**What is the target, and where does the binder sit?**

The target is a DUF306 domain-containing protein from Alphaproteobacteria, possibly one domain of a longer chain. The binder is a nanobody, a single antibody domain with three binding loops, CDR1 to CDR3. Both chains are numbered sequentially from their first residue.

Target sequence: MPVSHFTKMISWPARLVPVLLVALTACAGDETLSAYGAAGKTWRLSQIDGAPFSAAATLEFPAPGKIAGQAPCNAYRAESTAPYPWFDTTGLSSTRKVCPELLEETRFLEALQTMGEAEVTGDVLILRNGSGREMLFRADG

Starting nanobody: QVQLVESGGGLVQAGGSLRLSCAASGSNFSENAMGWYRQAPGKQRELVAAIYDGESPYYADSVKGRFTLSRDNAKNTVYLQMNSLKPEDTAVYYCNVVLLRNYWGQGTQVTVSS

Predicted structure:
């Protein structure tokens, strides 16, 4: 198995172990967070960096490789194709409405776009990055 | 590198007018909101007016009908025309541009004397 783990993601020495690859007929499978408990739920942002988030923001996984939701002022969507436990956001687009919570919307969307890792356990979703940033979401039951 | 240059603040009597300008450079801002916040002493910073290119401007209720926001995309500049000024409009006014993060000017003082 080609070691796709830590060798490229860390600035240190790495070991590669070759293995047989049998990925030719992968089930077109969703390797993203949506396949690991995130799909089918509306994830509501509770905290950024340990502090309560004071506006409404949601995250959903409507299809493999896709994320979407409602930021404080605008609906948004993006691609998110990294395999779990990794996470990424590319090609983010949103509607273009200004509302009083625009600063909080910016904080939400900026933080979301810096996230590189995910953990899902039941109704808790945590996004993290290498600079120590963290977003905590909760789903309704 | 993003830079914001603000101008147009000052002292004016109630009922007077001022025009604030903010020129932005260092990036293409055509897809981004540009606008103004203000902060009076002891109060939270509040959104005054902002605009996405091609959209209608947003105005806080306290300034609607008195303030006019306009945007010149060729110059990456937003203007805030402030008419019928009141002492309650006294604050530091901050230009804001939204990209991956908020960019702020240094602020310009507006003082409205009664």

The site combines a strand carrying the target's K97 and V98, the neighbouring R96 and P100, and a helix presenting L103, T106 and Q113. It is largely hydrophobic, with polar and charged groups around it. In the starting model, the nanobody's Y52, A50 and Y58 (CDR2) cover the strand, while V98, L100 and N102 (CDR3) meet the helix. Y37 and W104, from the framework, rest on the target's L103.

All structures and binding effects here are computed estimates; only experiments could confirm them.

## Trial 1: N102S

Where is the N102S variant predicted to land relative to the starting design? Above it, so it becomes the best design so far. N102, in CDR3, lies against the target's T106. S102 makes only faint contact with T106 and L103. The contacts therefore don't explain the gain, though a smaller side chain may simply suit this spot.

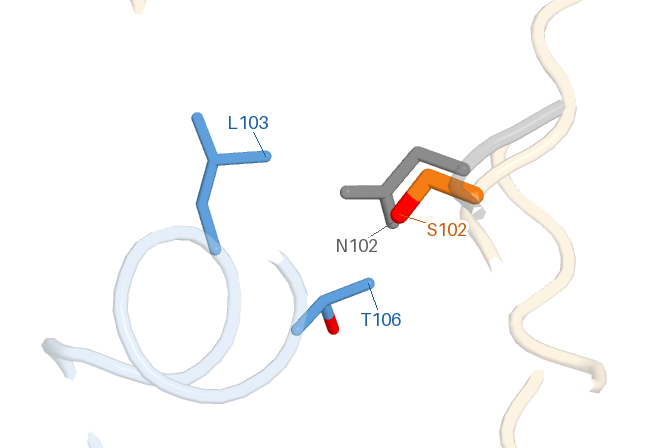
N102S beside the target's L103 and T106, with the old side chain in gray, the new one in orange and target residues in blue. Only one of the repeated predictions is pictured each time, with dashes for its possible hydrogen bonds; a bond that most other predictions lack is treated as absent in the text.

## Trial 2: Y58W + S102P

Is the Y58W + S102P variant expected to bind worse than the best design so far? No, they're comparable, and the best design so far stays. W58, in CDR2, still covers the target's V98 and P100, as Y58 did. P102 rests on L103, where S102 had only light contact. One aromatic ring probably replaces another well enough on this hydrophobic patch.

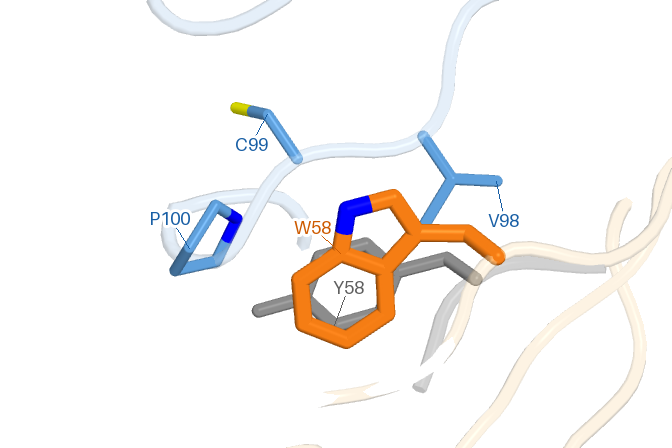
Y58W beside the target's V98, C99 and P100.

## Trial 3: S102R

Gain, loss or no change from S102R? A large predicted loss, so the mutation is dropped. R102 forms a salt bridge with the target's E110, and the nanobody's V98 now also touches L102. Neither makes up for the change. A likely reason is size: a long, charged side chain replaces a small one next to L103 and T106.

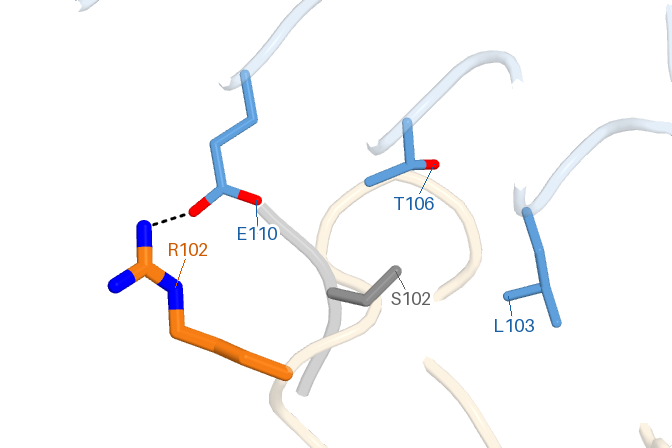
S102R beside the target's L103, T106 and E110.

## Trial 4: Y58E + S102G

Where does the Y58E + S102G variant land relative to the best design so far? Far below it, by prediction, and it is not kept. The model gives no reliable placement for this variant, so there are no new contacts to read. Y58 had covered the target's V98 and P100, and a negative charge probably fits poorly there. The part played by S102G can't be separated.

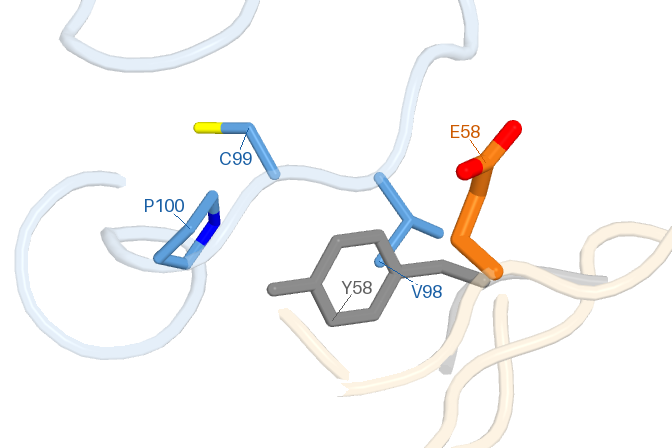
Y58E near the target's V98, C99 and P100, with the variant laid onto the earlier design's pose.

## Trial 5: Y58V + R101G

Is the Y58V + R101G variant worse at binding than the best design so far? Yes, far worse in the predictions, and the best design so far stands. Again no dependable pose emerges. Two contacts are at stake: Y58 on the target's V98 and P100, and R101, in CDR3, against E110. Both replacements are much smaller and probably cover less, but the trial can't say which one matters more.

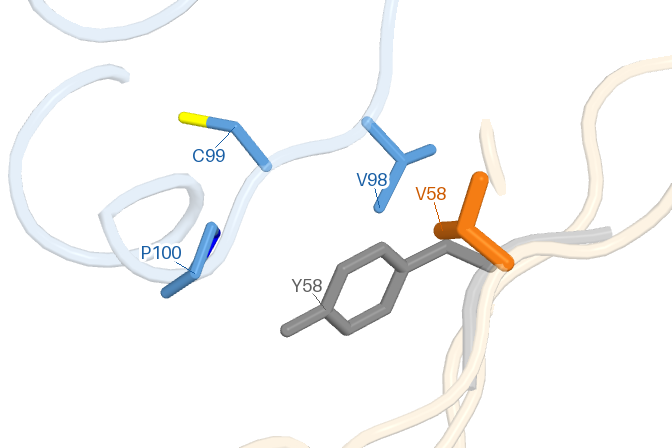
Y58V near the target's V98, C99 and P100, with the variant laid onto the earlier design's pose.

## Trial 6: L99R + L100G

Gain, loss or no change from L99R + L100G? A predicted gain, and both CDR3 mutations are carried forward. Yet little changes at the interface. Position 99 has no lasting contact before or after, and position 100 goes from grazing the target's E110 and Q113 to grazing T106 and E110. The contacts don't explain the improvement, and the two mutations can't be credited separately.

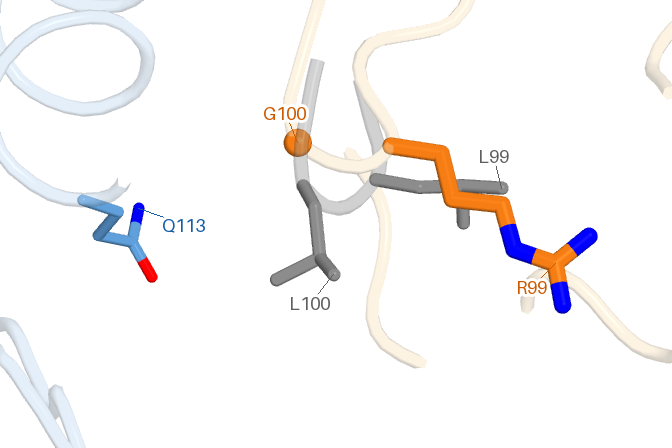
L99R and L100G beside the target's Q113.

## Trial 7: Y58R

Where does the Y58R variant land relative to the best design so far? Far below it, according to the model, so Y58 stays. No trustworthy pose is found. This time the mutation is alone, so the predicted loss belongs to position 58. A positive charge is probably a poor replacement for an aromatic ring against the target's V98 and P100.

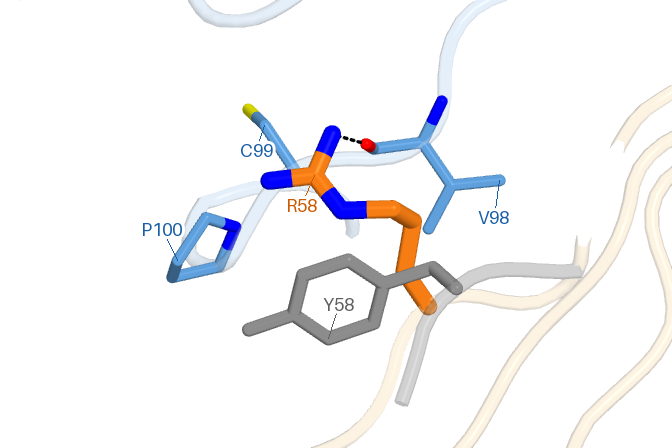
Y58R near the target's V98, C99 and P100.

## Trial 8: G100F

Is the G100F variant expected to bind worse than the best design so far? No, it's better, and it becomes the best design so far. G100 only skimmed the target's T106 and E110. F100 nestles among L92, S93, S94 and L109, and its backbone hydrogen-bonds to Q113. Nearby, the side chain of R99 gains hydrogen bonds to S94, and R101 lies against E110. The large aromatic ring probably fills space that glycine left empty.

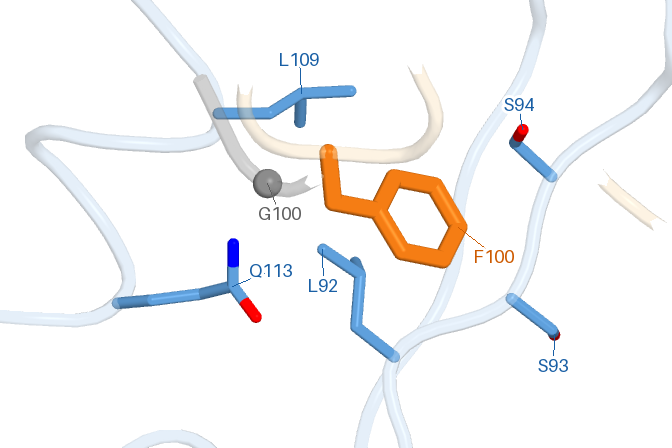
G100F beside the target's L92, S93, S94, L109 and Q113.

## Trial 9: E31D + D53S

Gain, loss or no change from E31D + D53S? No real change is predicted, and the pair is not adopted. D31, in CDR1, forms a salt bridge with the target's R96, which E31 only brushed. S53, in CDR2, makes a backbone hydrogen bond to the same residue. These extra polar contacts bring no visible benefit, perhaps because R96 lies among polar partners already.

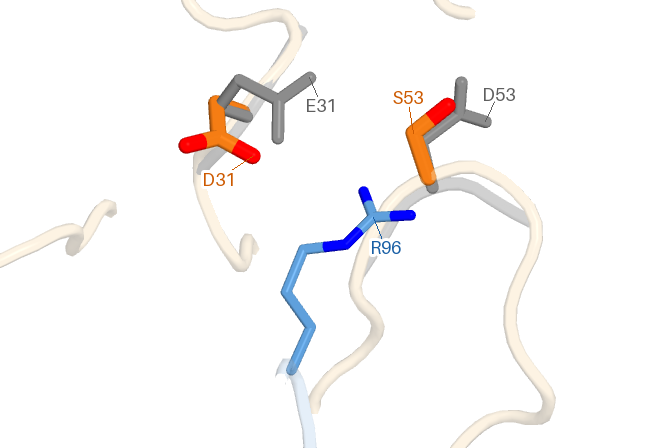
E31D and D53S beside the target's R96.

## Trial 10: D53Y + R101N

Where does the D53Y + R101N variant land relative to the best design so far? Far below it, in the predictions, so neither mutation is kept. Y53 gains a backbone hydrogen bond to the target's R96. N101 leaves E110 and leans on T106 instead. Nearby, R99 loses its bond to the backbone of S94, and F100 lets go of L92 and S93. Losing the positive charge beside acidic E110 may contribute, but D53Y changed too.

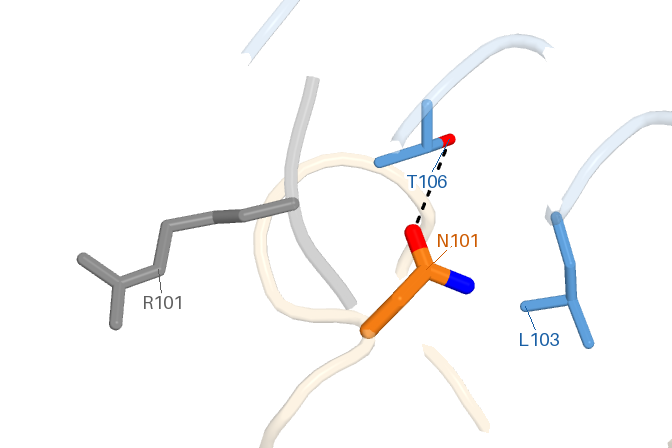
R101N beside the target's L103 and T106, with the old binder laid onto the new pose.

## Trial 11: A33V + F100M

Is the A33V + F100M variant worse at binding than the best design so far? Yes, far worse by computed ranking, and it is set aside. V33, in CDR1, has slight contact with the target's V98 and L102. M100 only grazes E110 and Q113, giving up F100's contacts and backbone hydrogen bond, while R99 loses its bonds to S94. Methionine lacks the aromatic ring, a likely handicap, though A33V may share the blame.

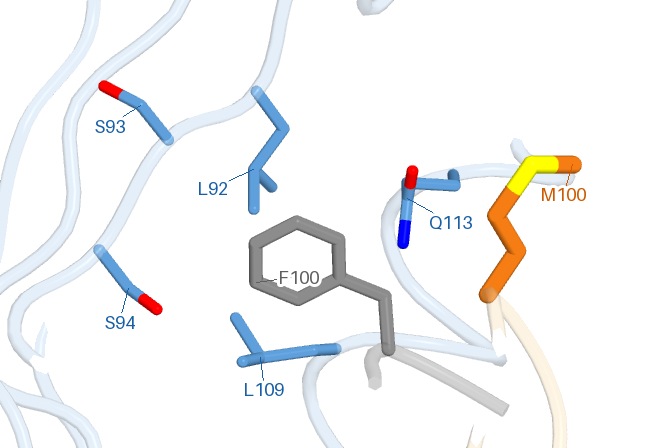
F100M beside the target's L92, S93, S94, L109 and Q113.

## Trial 12: Y58F

Gain, loss or no change from Y58F? No meaningful change is predicted, so Y58 remains. F58 keeps the contacts with the target's V98 and P100 and adds C99. Since phenylalanine is tyrosine without the hydroxyl, that group probably contributes little here.

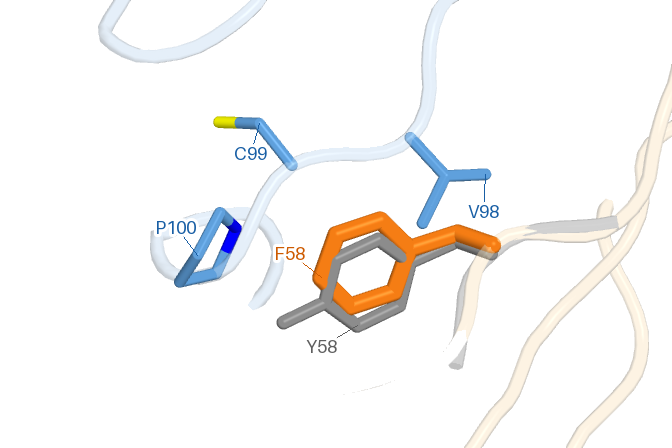
Y58F beside the target's V98, C99 and P100.

## Trial 13: N28D + V98L

Where does the N28D + V98L variant land relative to the best design so far? Above it, by prediction, and both mutations are carried forward. Position 28, in CDR1, has no steady contact with the target before or after. In CDR3, the nanobody's V98 touched the target's L102 and T106; L98 touches L103 as well. Y37 gains a hydrogen bond to the backbone of L103, while R101 loosens its hold on E110. The longer hydrophobic side chain probably helps, but the trial doesn't isolate it.

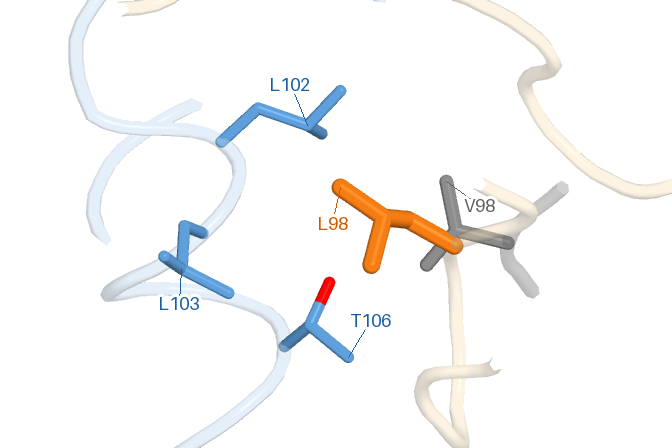
V98L beside the target's L102, L103 and T106.

## Trial 14: R101L

Is the R101L variant expected to bind worse than the best design so far? Yes, far worse, so R101 stays. L101 sits more firmly against the target's E110 than R101 did, yet the ranking collapses. Closer contact is evidently not enough; the loss of a positive charge near an acidic residue is a plausible reason.

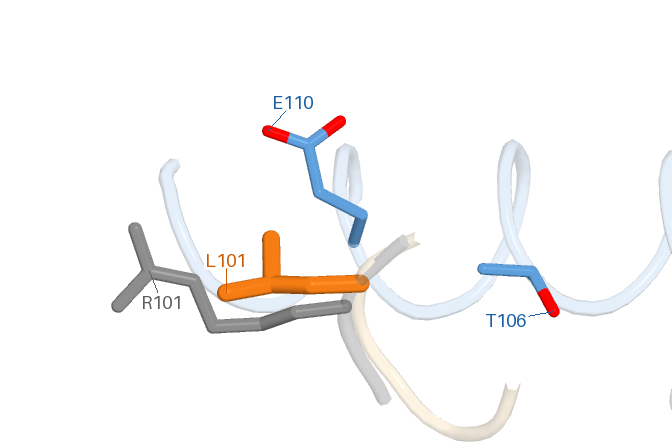
R101L beside the target's T106 and E110.

## Trial 15: F100Y

Gain, loss or no change from F100Y? No clear change is predicted, and F100 is kept. Y100 still touches the target's L92, S93 and L109 and keeps the backbone hydrogen bond to Q113. Its side chain also bonds to the backbone of S94. The shared aromatic ring probably matters more than the added hydroxyl.

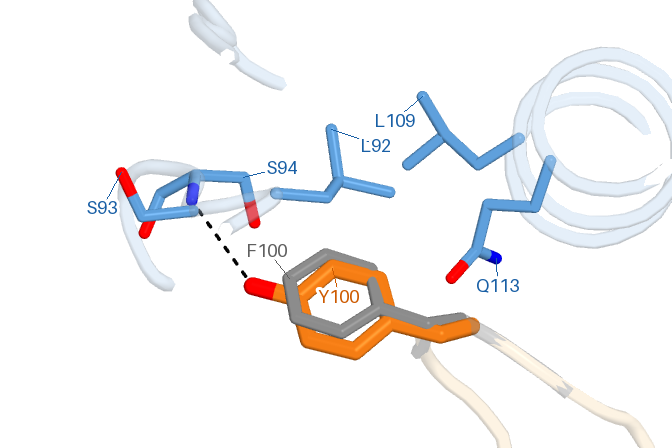
F100Y beside the target's L92, S93, S94, L109 and Q113.

## Trial 16: Y58I + F100Y

Where does the Y58I + F100Y variant land relative to the best design so far? On par, in the model's estimate, so the best design so far is unchanged. I58 covers the target's V98, C99 and P100, and Y100 behaves as it did alone. Y37 loses its hydrogen bond to L103, and A50 its contact with V98, without a visible penalty. Isoleucine is probably bulky and hydrophobic enough for this patch.

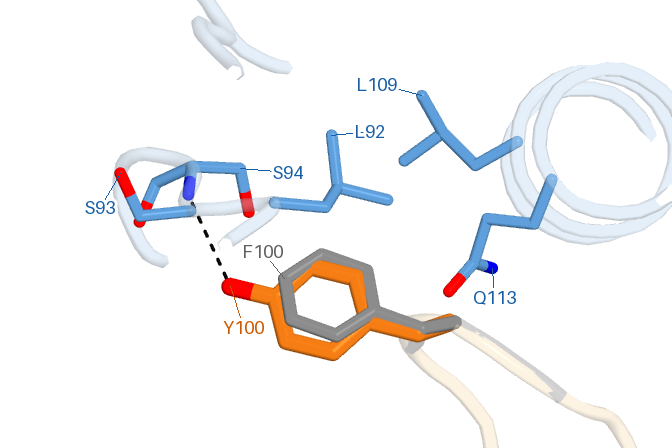
F100Y, here combined with Y58I, beside the target's L92, S93, S94, L109 and Q113.

## Trial 17: Y52H

Is the Y52H variant worse at binding than the best design so far? Yes, worse by prediction, and Y52 stays. Y52, in CDR2, spans the target's R96, K97 and V98; H52 keeps only R96. R99 gains a backbone hydrogen bond to T106 and R101 moves back onto E110, but this doesn't compensate. The smaller ring probably covers too little of the strand.

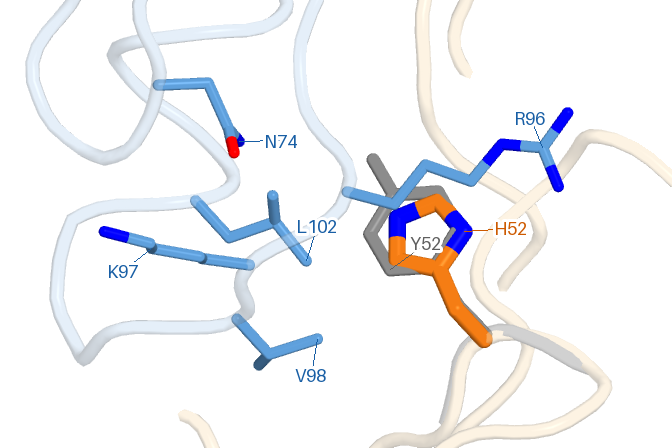
Y52H beside the target's N74, R96, K97, V98 and L102.

## What does this target want from a binder?

The overall best is the design from trial 13, which carries N28D, V98L, L99R, L100F and N102S. It is predicted to bind far better than the start.

Final nanobody: QVQLVESGGGLVQAGGSLRLSCAASGSDFSENAMGWYRQAPGKQRELVAAIYDGESPYYADSVKGRFTLSRDNAKNTVYLQMNSLKPEDTAVYYCNVLRFRSYWGQGTQVTVSS

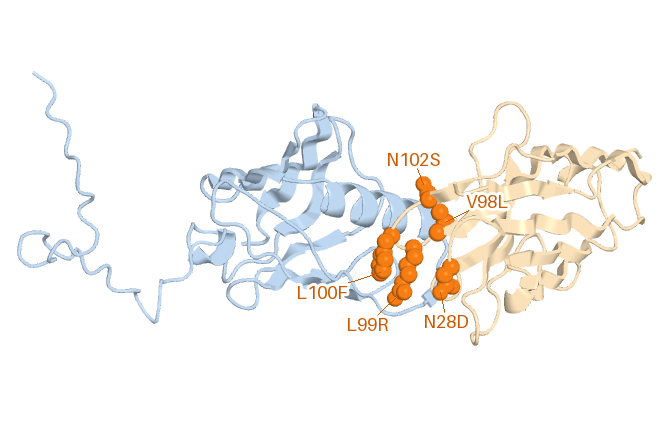
The whole final complex, with the target in pale blue, the binder in pale orange and the side chains that differ from the start as orange spheres.

The predictions favor a broad hydrophobic side chain at binder position 58, over the target's V98 and P100. Tyrosine, tryptophan and phenylalanine rank alike, and isoleucine holds up too. Arginine fails alone; glutamate and valine fail only in pairs, so their share is less certain.

Position 100 favors an aromatic ring among L92, S93 and L109, with phenylalanine and tyrosine equivalent. Methionine looks poor, though it was tried only alongside A33V. Position 52 favors tyrosine over histidine across R96, K97 and V98.

Position 101 favors arginine near E110. Leucine fails alone, and glycine and asparagine fail in company. Position 102 favors something small: serine improves on asparagine, while arginine is costly even with a salt bridge. At position 98, leucine looks promising against L102, L103 and T106, with the doubt that N28D came with it.

Avoid charge at position 58 and bulk at 102, and don't count on extra polar contacts with R96 to raise the ranking.